# Shaping a nanobody against a helix-turn-helix DNA binding protein

A hydrophobic patch bordered by charged side chains poses two problems at once: a binder must fit the nonpolar surface closely while accommodating the arginines and carboxylates around it. Such was the site on this target, a helix-turn-helix DNA binding protein from Bernalvirus.

Target sequence: MHGRYGGSRLASMQTTARMTTTPGTPPAARLVVRRGEVEERKARAGIRTDEELARMAGLHPTQISRVLSGHCDPGTKFVAGILYVFGPDAFEALFDVVDDNADAA

Starting nanobody: QVQLVESGGGMVQPGGSLRLSCAASGFSVSSNIMSWVRRAPGKGPEWVSTIFFSGGLTNYADSVKGRFTISRDNAKNTLYLQMNSLKPEDTALYYCAAWLGSSRSYHWGQGTQVTVSS

This is the structural model for those sequences.
Amino acid sequence: MHGRYGGSRLASMQTTARMTTTPGTPPAARLVVRRGEVEERKARAGIRTDEELARMAGLHPTQISRVLSGHCDPGTKFVAGILYVFGPDAFEALFDVVDDNADAA
Amino acid sequence: QVQLVESGGGMVQPGGSLRLSCAASGFSVSSNIMSWVRRAPGKGPEWVSTIFFSGGLTNYADSVKGRFTISRDNAKNTLYLQMNSLKPEDTALYYCAAWLGSSRSYHWGQGTQVTVSS
Repeated sequence: MHGRYGGSRLASMQTTARMTTTPGTPPAARLVVRRGEVEERKARAGIRTDEELARMAGLHPTQISRVLSGHCDPGTKFVAGILYVFGPDAFEALFDVVDDNADAA
Repeated sequence: QVQLVESGGGMVQPGGSLRLSCAASGFSVSSNIMSWVRRAPGKGPEWVSTIFFSGGLTNYADSVKGRFTISRDNAKNTLYLQMNSLKPEDTALYYCAAWLGSSRSYHWGQGTQVTVSS
């Protein structure tokens, strides 16, 4: 979609380094998927649709749609399925770690 | 250093067969997605086939499905494309390509020429 780390996140972020928290604020780390990187790999591998990717990854089409659109965070089944298709070495290229409680800048 | 070297191309009559090889170094073919891409004279690149991390998972362009088979030999670190029932339309420069997982880099070799003509 676009850079949601820049401050238009609703309910949210008060700005600072994304991987740190202030004292007394516990980290709220979560995985996010890099949709652009997934699309690039689909294109180069001849995977035409998210439904085709879901089938190859052993995932439900709704799950693929929700995660890739940003409606849901990727769970362990999503990550395993994507890495089953694209290889385990793709993890760092396809996923980021963010901290919703990172300090405000 | 990552290197891909294609071989096995040549001249063949329609209906003939060829097997292309792609020797890889600097990474493991078993741990990466590997593809064949071709470029016909005067045309842009056309995706042909992919073998995925799970070696039982493969995909083919409609134009080659049923005639071409992608495979790999992990011990030799080599990718193959078995091409049967060749047609003049298959004439192209054939490249093997790799998308290396953590580096986000796409690599291809110099290509091997396949010419199908009477």

Numbering runs sequentially along each chain rather than by an antibody scheme. All structures were computational predictions, and all outcomes were calculated from their interfaces, not measured. Each design was made from and compared with the working design, the best one up to that point.

## Design 1: Ser54→Phe + Gly101→Ala

In the binder, Ser54 of CDR2 hydrogen-bonded to and lay against target Tyr84, while the backbone of CDR3's Gly101 hydrogen-bonded to target Arg41. The paired mutations were computed to be favorable and entered the working design. Phe54 rested against Tyr84, Ala101 grazed target Asp89, and both hydrogen bonds disappeared. Aromatic packing may have outweighed these losses, though neither mutation was tested alone.

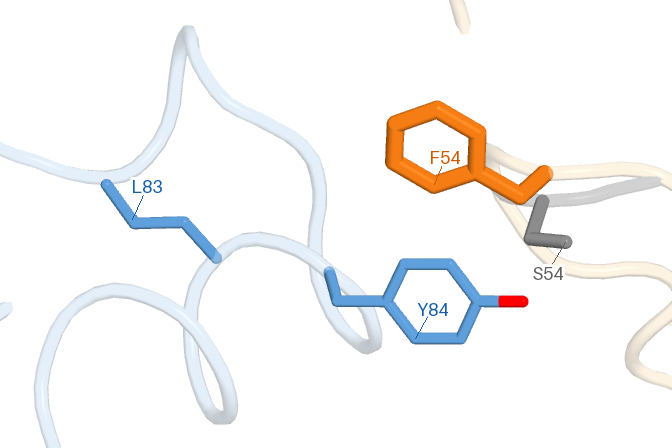
Ser54→Phe beside target Leu83 and Tyr84, with the old side chain gray, the new one orange and target residues blue. Throughout, dashed lines are the polar contacts of just the one model drawn; the description keeps to bonds found in a majority of the models.

## Design 2: Phe54→Ile

Isoleucine replaced the ring lying against target Tyr84. Computed binding went down, and Phe54 stayed. Ile54 still touched Tyr84, but binder Leu57 lost contact with target Tyr84 and Val85. A flat ring probably suited this surface better than a branched chain.

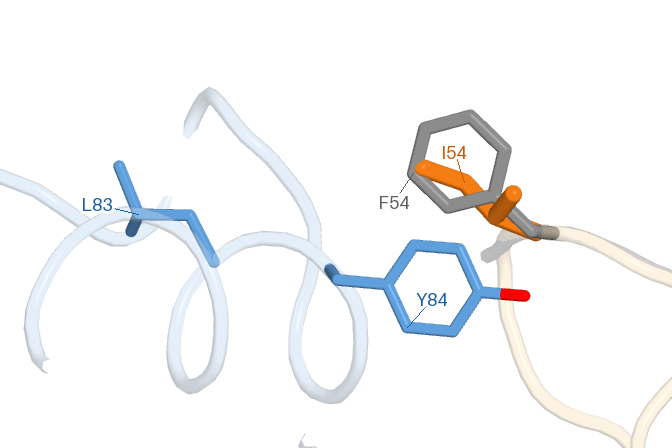
Phe54→Ile beside target Leu83 and Tyr84.

## Design 3: Phe53→Arg

Phe53 of CDR2 covered target Gly87 and Pro88. With arginine, computed binding went up, and the mutation was kept. Arg53 retained the Pro88 contact and formed a salt bridge with target Asp89, the likely source of the gain. The backbone of binder Gly55 also gained a hydrogen bond to target Tyr84.

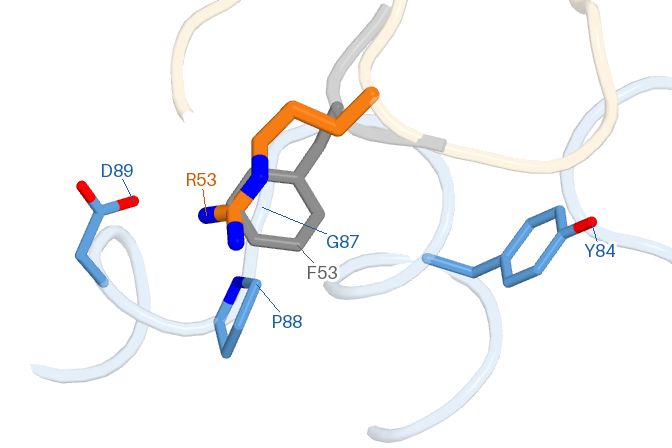
Phe53→Arg with target Tyr84, Gly87, Pro88 and Asp89.

## Design 4: Phe52→His

CDR2's Phe52 sat among target Ala45, Ile47, Met56 and Val85. Histidine was computed to be strongly unfavorable and was dropped. The complex could not be modelled reliably, so its contacts were unknown, but a smaller, polar ring was presumably a poor match for this hydrophobic patch.

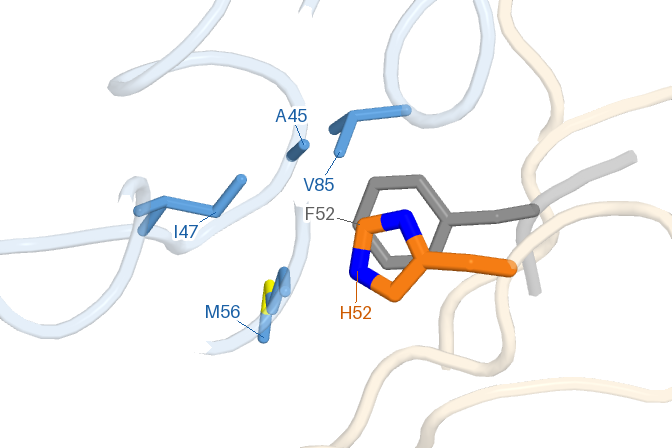
Phe52→His with target Ala45, Ile47, Met56 and Val85.

## Design 5: Phe52→Tyr + Leu57→Ile

Here Phe52 gained a hydroxyl, and isoleucine replaced CDR2's Leu57, which touched target Met56 and Tyr84. Computed binding went down sharply, leaving the working design unchanged. No dependable binding geometry emerged. Burying a hydroxyl or moving a branch point could each have spoiled the fit.

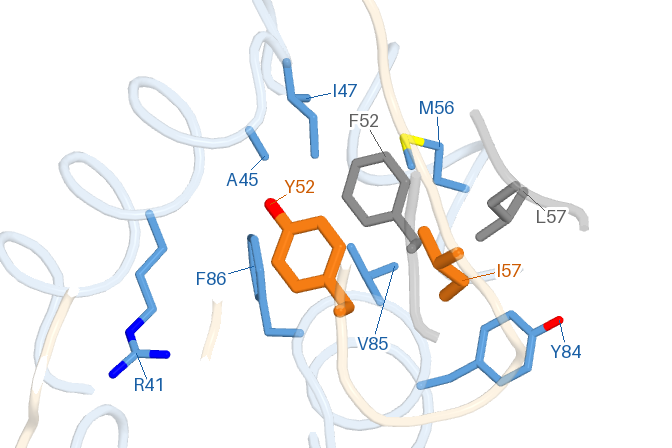
Phe52→Tyr + Leu57→Ile with target Ala45, Ile47, Met56, Tyr84 and Val85.

## Design 6: Arg53→Ser + Phe54→Pro

Binder Arg53 paired with target Asp89, Phe54 lay against target Tyr84, and both touched target Pro88. The combination was computed to be highly unfavorable and was discarded. Ser53 made only glancing contacts, and although Pro54 still met Tyr84, the hydrogen bond from binder Gly55 was gone. The missing salt bridge, proline's constraint on the backbone, or both may have been responsible.

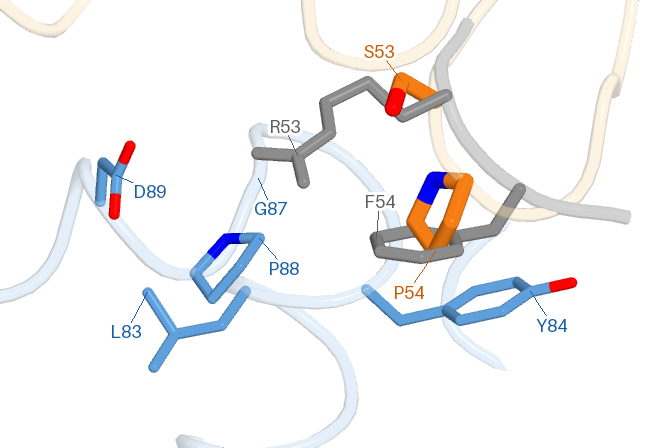
Arg53→Ser + Phe54→Pro with target Tyr84, Gly87, Pro88 and Asp89.

## Design 7: Ile33→Leu

Ile33 of CDR1 leaned on target Phe86. Its isomer sent computed binding steeply down, so isoleucine remained. Leu33 still reached Phe86, but the binder shifted and its Trp99 lost contact with target Arg44. Side-chain shape here seemed to help position the whole nanobody.

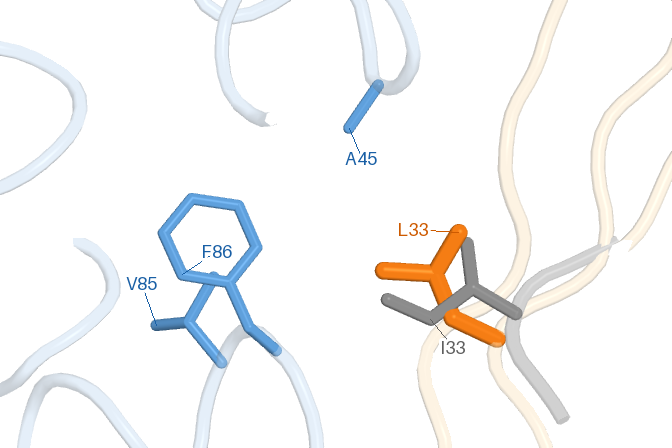
Ile33→Leu with target Ala45, Val85 and Phe86.

## Design 8: Leu100→Ala

Leu100 of CDR3 had no consistent contact with the target. Shortening it was computed to be favorable, and alanine was carried forward. Ala100 only brushed target Arg44 and Asp89, but binder Trp99 gained contact with target Ala45, and the Ala101 backbone hydrogen-bonded to target Arg41. Removing unused bulk probably let these neighbors settle closer.

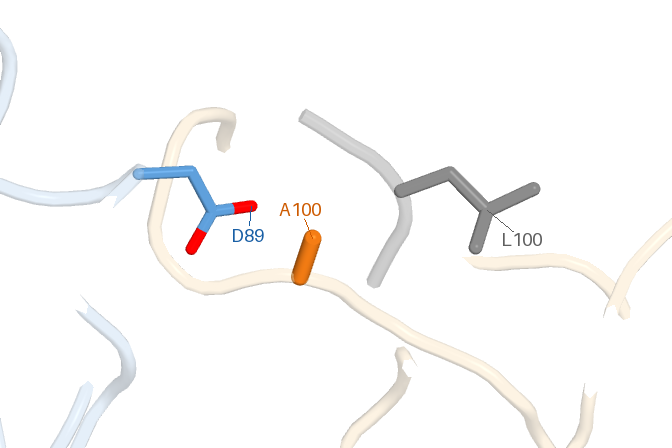
Leu100→Ala near target Asp89.

## Design 9: Arg53→Gly

Binder Arg53 now engaged the target through its salt bridge to Asp89. Without that side chain, computed binding went far down, and arginine was retained. Gly53 formed a backbone hydrogen bond with target Val85, while binder Gly55 lost its bond to target Tyr84. The lost charge pair and a looser loop were plausible causes.

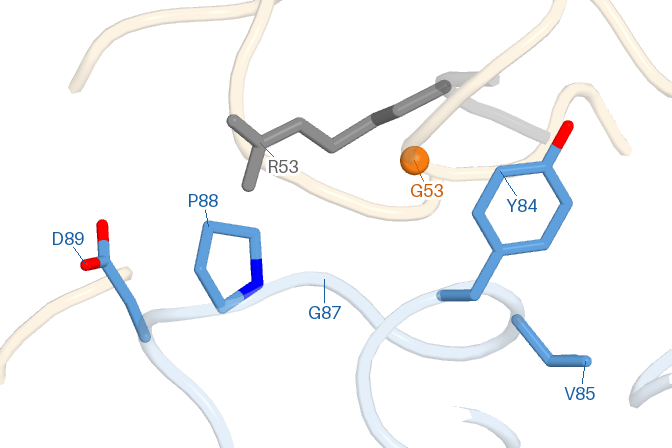
Arg53→Gly with target Tyr84, Val85 and Asp89.

## Design 10: Trp99→Tyr

Trp99 of CDR3 spanned target Arg41, Arg44 and Ala45. Tyrosine was computed to be very unfavorable and was not kept. It packed against and hydrogen-bonded to Arg41 but no longer covered the other two. The new bond apparently could not replace the broad indole surface.

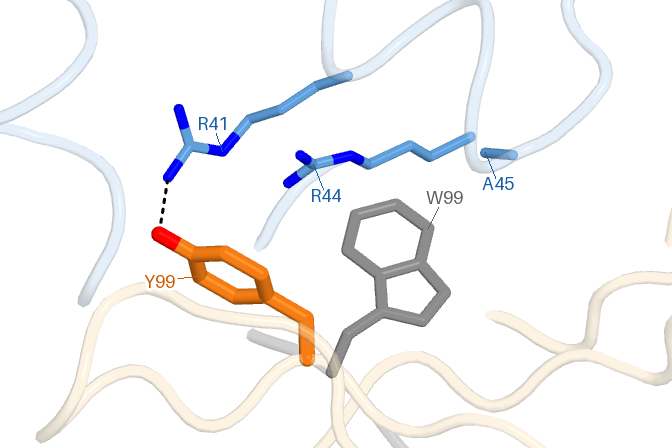
Trp99→Tyr with target Arg41, Arg44 and Ala45.

## Design 11: Tyr106→Thr

CDR3's Tyr106 rested against target Arg44. Computed binding went up with threonine, which joined the working design. Thr106 hydrogen-bonded to Arg44, and a backbone bond to that arginine passed from binder Arg104 to Ser105. The shorter side chain probably placed its hydroxyl better for the guanidinium group.

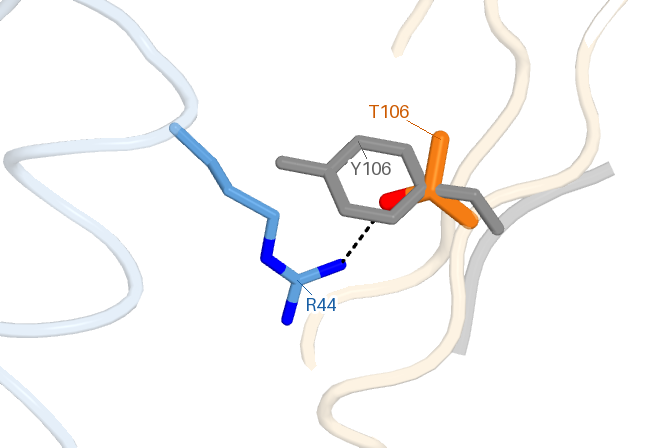
Tyr106→Thr beside target Arg44.

## Design 12: Trp99→Tyr + Arg104→Phe

Binder Trp99 still covered target Arg41, Arg44 and Ala45. Arg104, also in CDR3, formed a salt bridge with target Glu37 and touched Glu40, but lay near the like charge of Arg41. Changing both was computed to be unfavorable, and neither mutation was adopted. Both new residues packed against and hydrogen-bonded to Arg44, and Phe104 also met Arg41. These contacts seemingly fell short of repaying the lost indole and salt bridge.

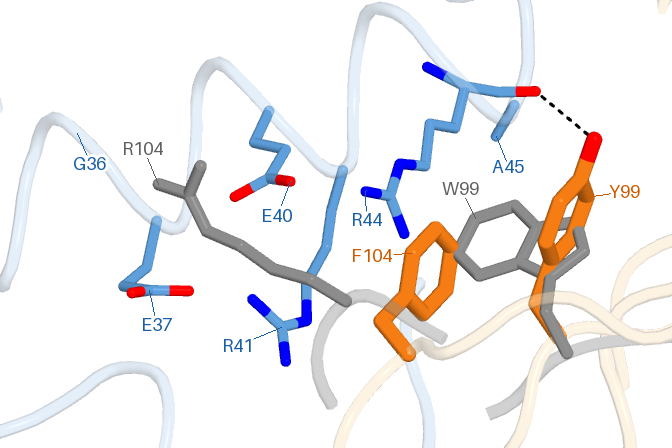
Trp99→Tyr + Arg104→Phe with target Glu37, Glu40, Arg41 and Arg44.

## Design 13: Phe52→Val + Leu57→Phe

Binder Phe52 occupied the hydrophobic patch, with Leu57 alongside on target Met56, Tyr84 and Val85. Relocating the ring drove computed binding down heavily, and the design was set aside. Val52 scarcely reached Met56 and Val85, and Phe57 packed only against Met56, suggesting that the patch was left poorly covered.

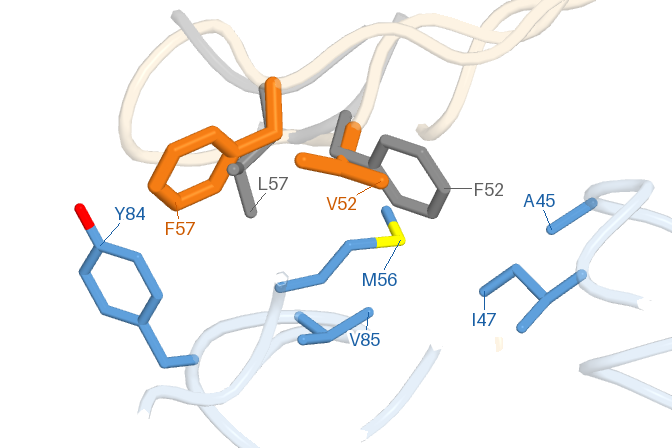
Phe52→Val + Leu57→Phe with target Ala45, Ile47, Met56, Tyr84 and Val85.

## Design 14: Ser102→Arg

Ser102 of CDR3 touched target Asp89. Computed binding was essentially unchanged with arginine, so serine stayed. Arg102 did form a salt bridge with Asp89, but that carboxylate already had binder Arg53 as a partner. A second pairing may only have offset the cost of desolvating and ordering a long side chain.

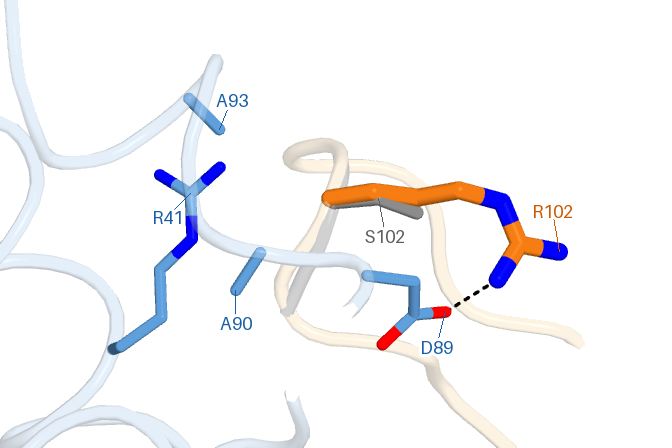
Ser102→Arg with target Arg41, Asp89, Ala90 and Ala93.

## Design 15: Ala101→Trp

Binder Ala101 nestled against target Arg41 and Phe86, its backbone hydrogen-bonded to the arginine. Tryptophan was computed to be strongly unfavorable and was rejected. It kept those contacts and added target Ala45, but binder Leu57, Trp99 and Ser102 each lost packing. The large ring probably crowded the interface.

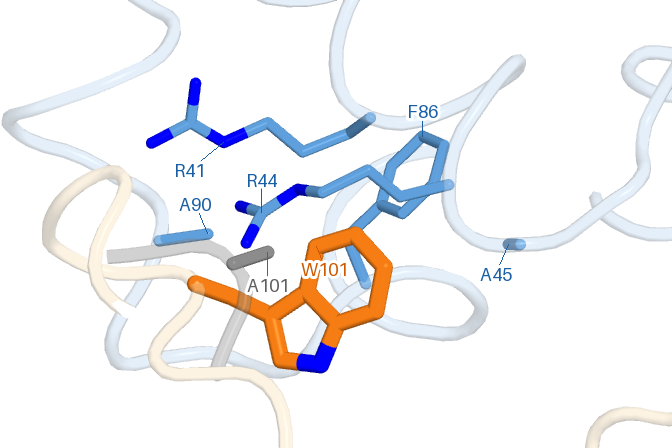
Ala101→Trp with target Arg41, Ala45 and Phe86.

## Design 16: Ser35→Trp

Ser35 of CDR1 lay just within reach of target Arg44. Computed binding went down markedly with tryptophan, and serine remained. Trp35 pressed against Arg44, but binder Arg53 lost its salt bridge and Trp99 its contact with target Arg41. The added bulk likely displaced more valuable interactions.

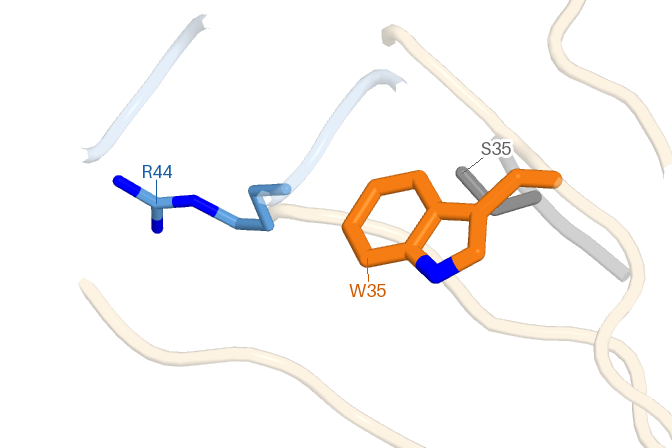
Ser35→Trp beside target Arg44.

## The final design

Design 11 was the best overall, carrying Phe53→Arg + Ser54→Phe + Leu100→Ala + Gly101→Ala + Tyr106→Thr. Its computed binding was far above that of the starting nanobody, and its interface was predicted with confidence.

Final sequence: QVQLVESGGGMVQPGGSLRLSCAASGFSVSSNIMSWVRRAPGKGPEWVSTIFRFGGLTNYADSVKGRFTISRDNAKNTLYLQMNSLKPEDTALYYCAAWAASSRSTHWGQGTQVTVSS

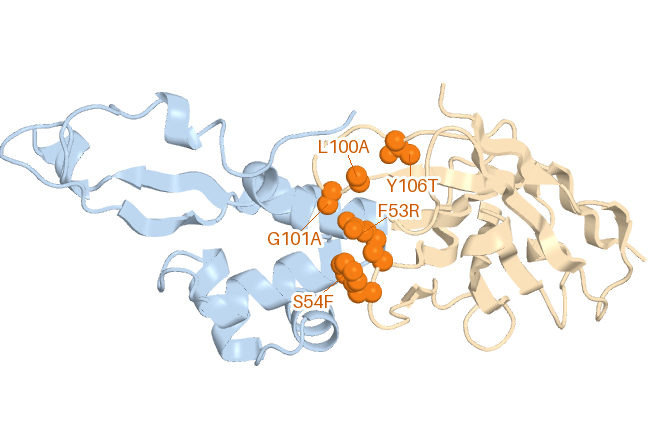
The final complex, with the target pale blue, the binder pale orange and side chains that differ from the start as orange spheres.

## What this target wants from a binder

The predictions favored closely fitted nonpolar side chains at the core: binder Phe52 on target Ala45, Ile47, Met56 and Val85, Ile33 on target Phe86, and Trp99 across target Arg41, Arg44 and Ala45. Every design that altered one of these lowered computed binding, even when the substitution was conservative. Binder Leu57 extended this core, though it was never changed alone.

Around the core, they favored an aromatic ring at binder position 54 against target Tyr84, arginine at 53 to pair with target Asp89, and a short hydroxyl-bearing side chain at 106 for target Arg44. Small residues suited binder positions 35, 100 and 101.

The predictions argued against shrinking the core rings, stripping the side chain from position 53, or forcing bulk into tight spaces. A second salt bridge to target Asp89 brought no computed gain, and new contacts often came at the expense of those already in place.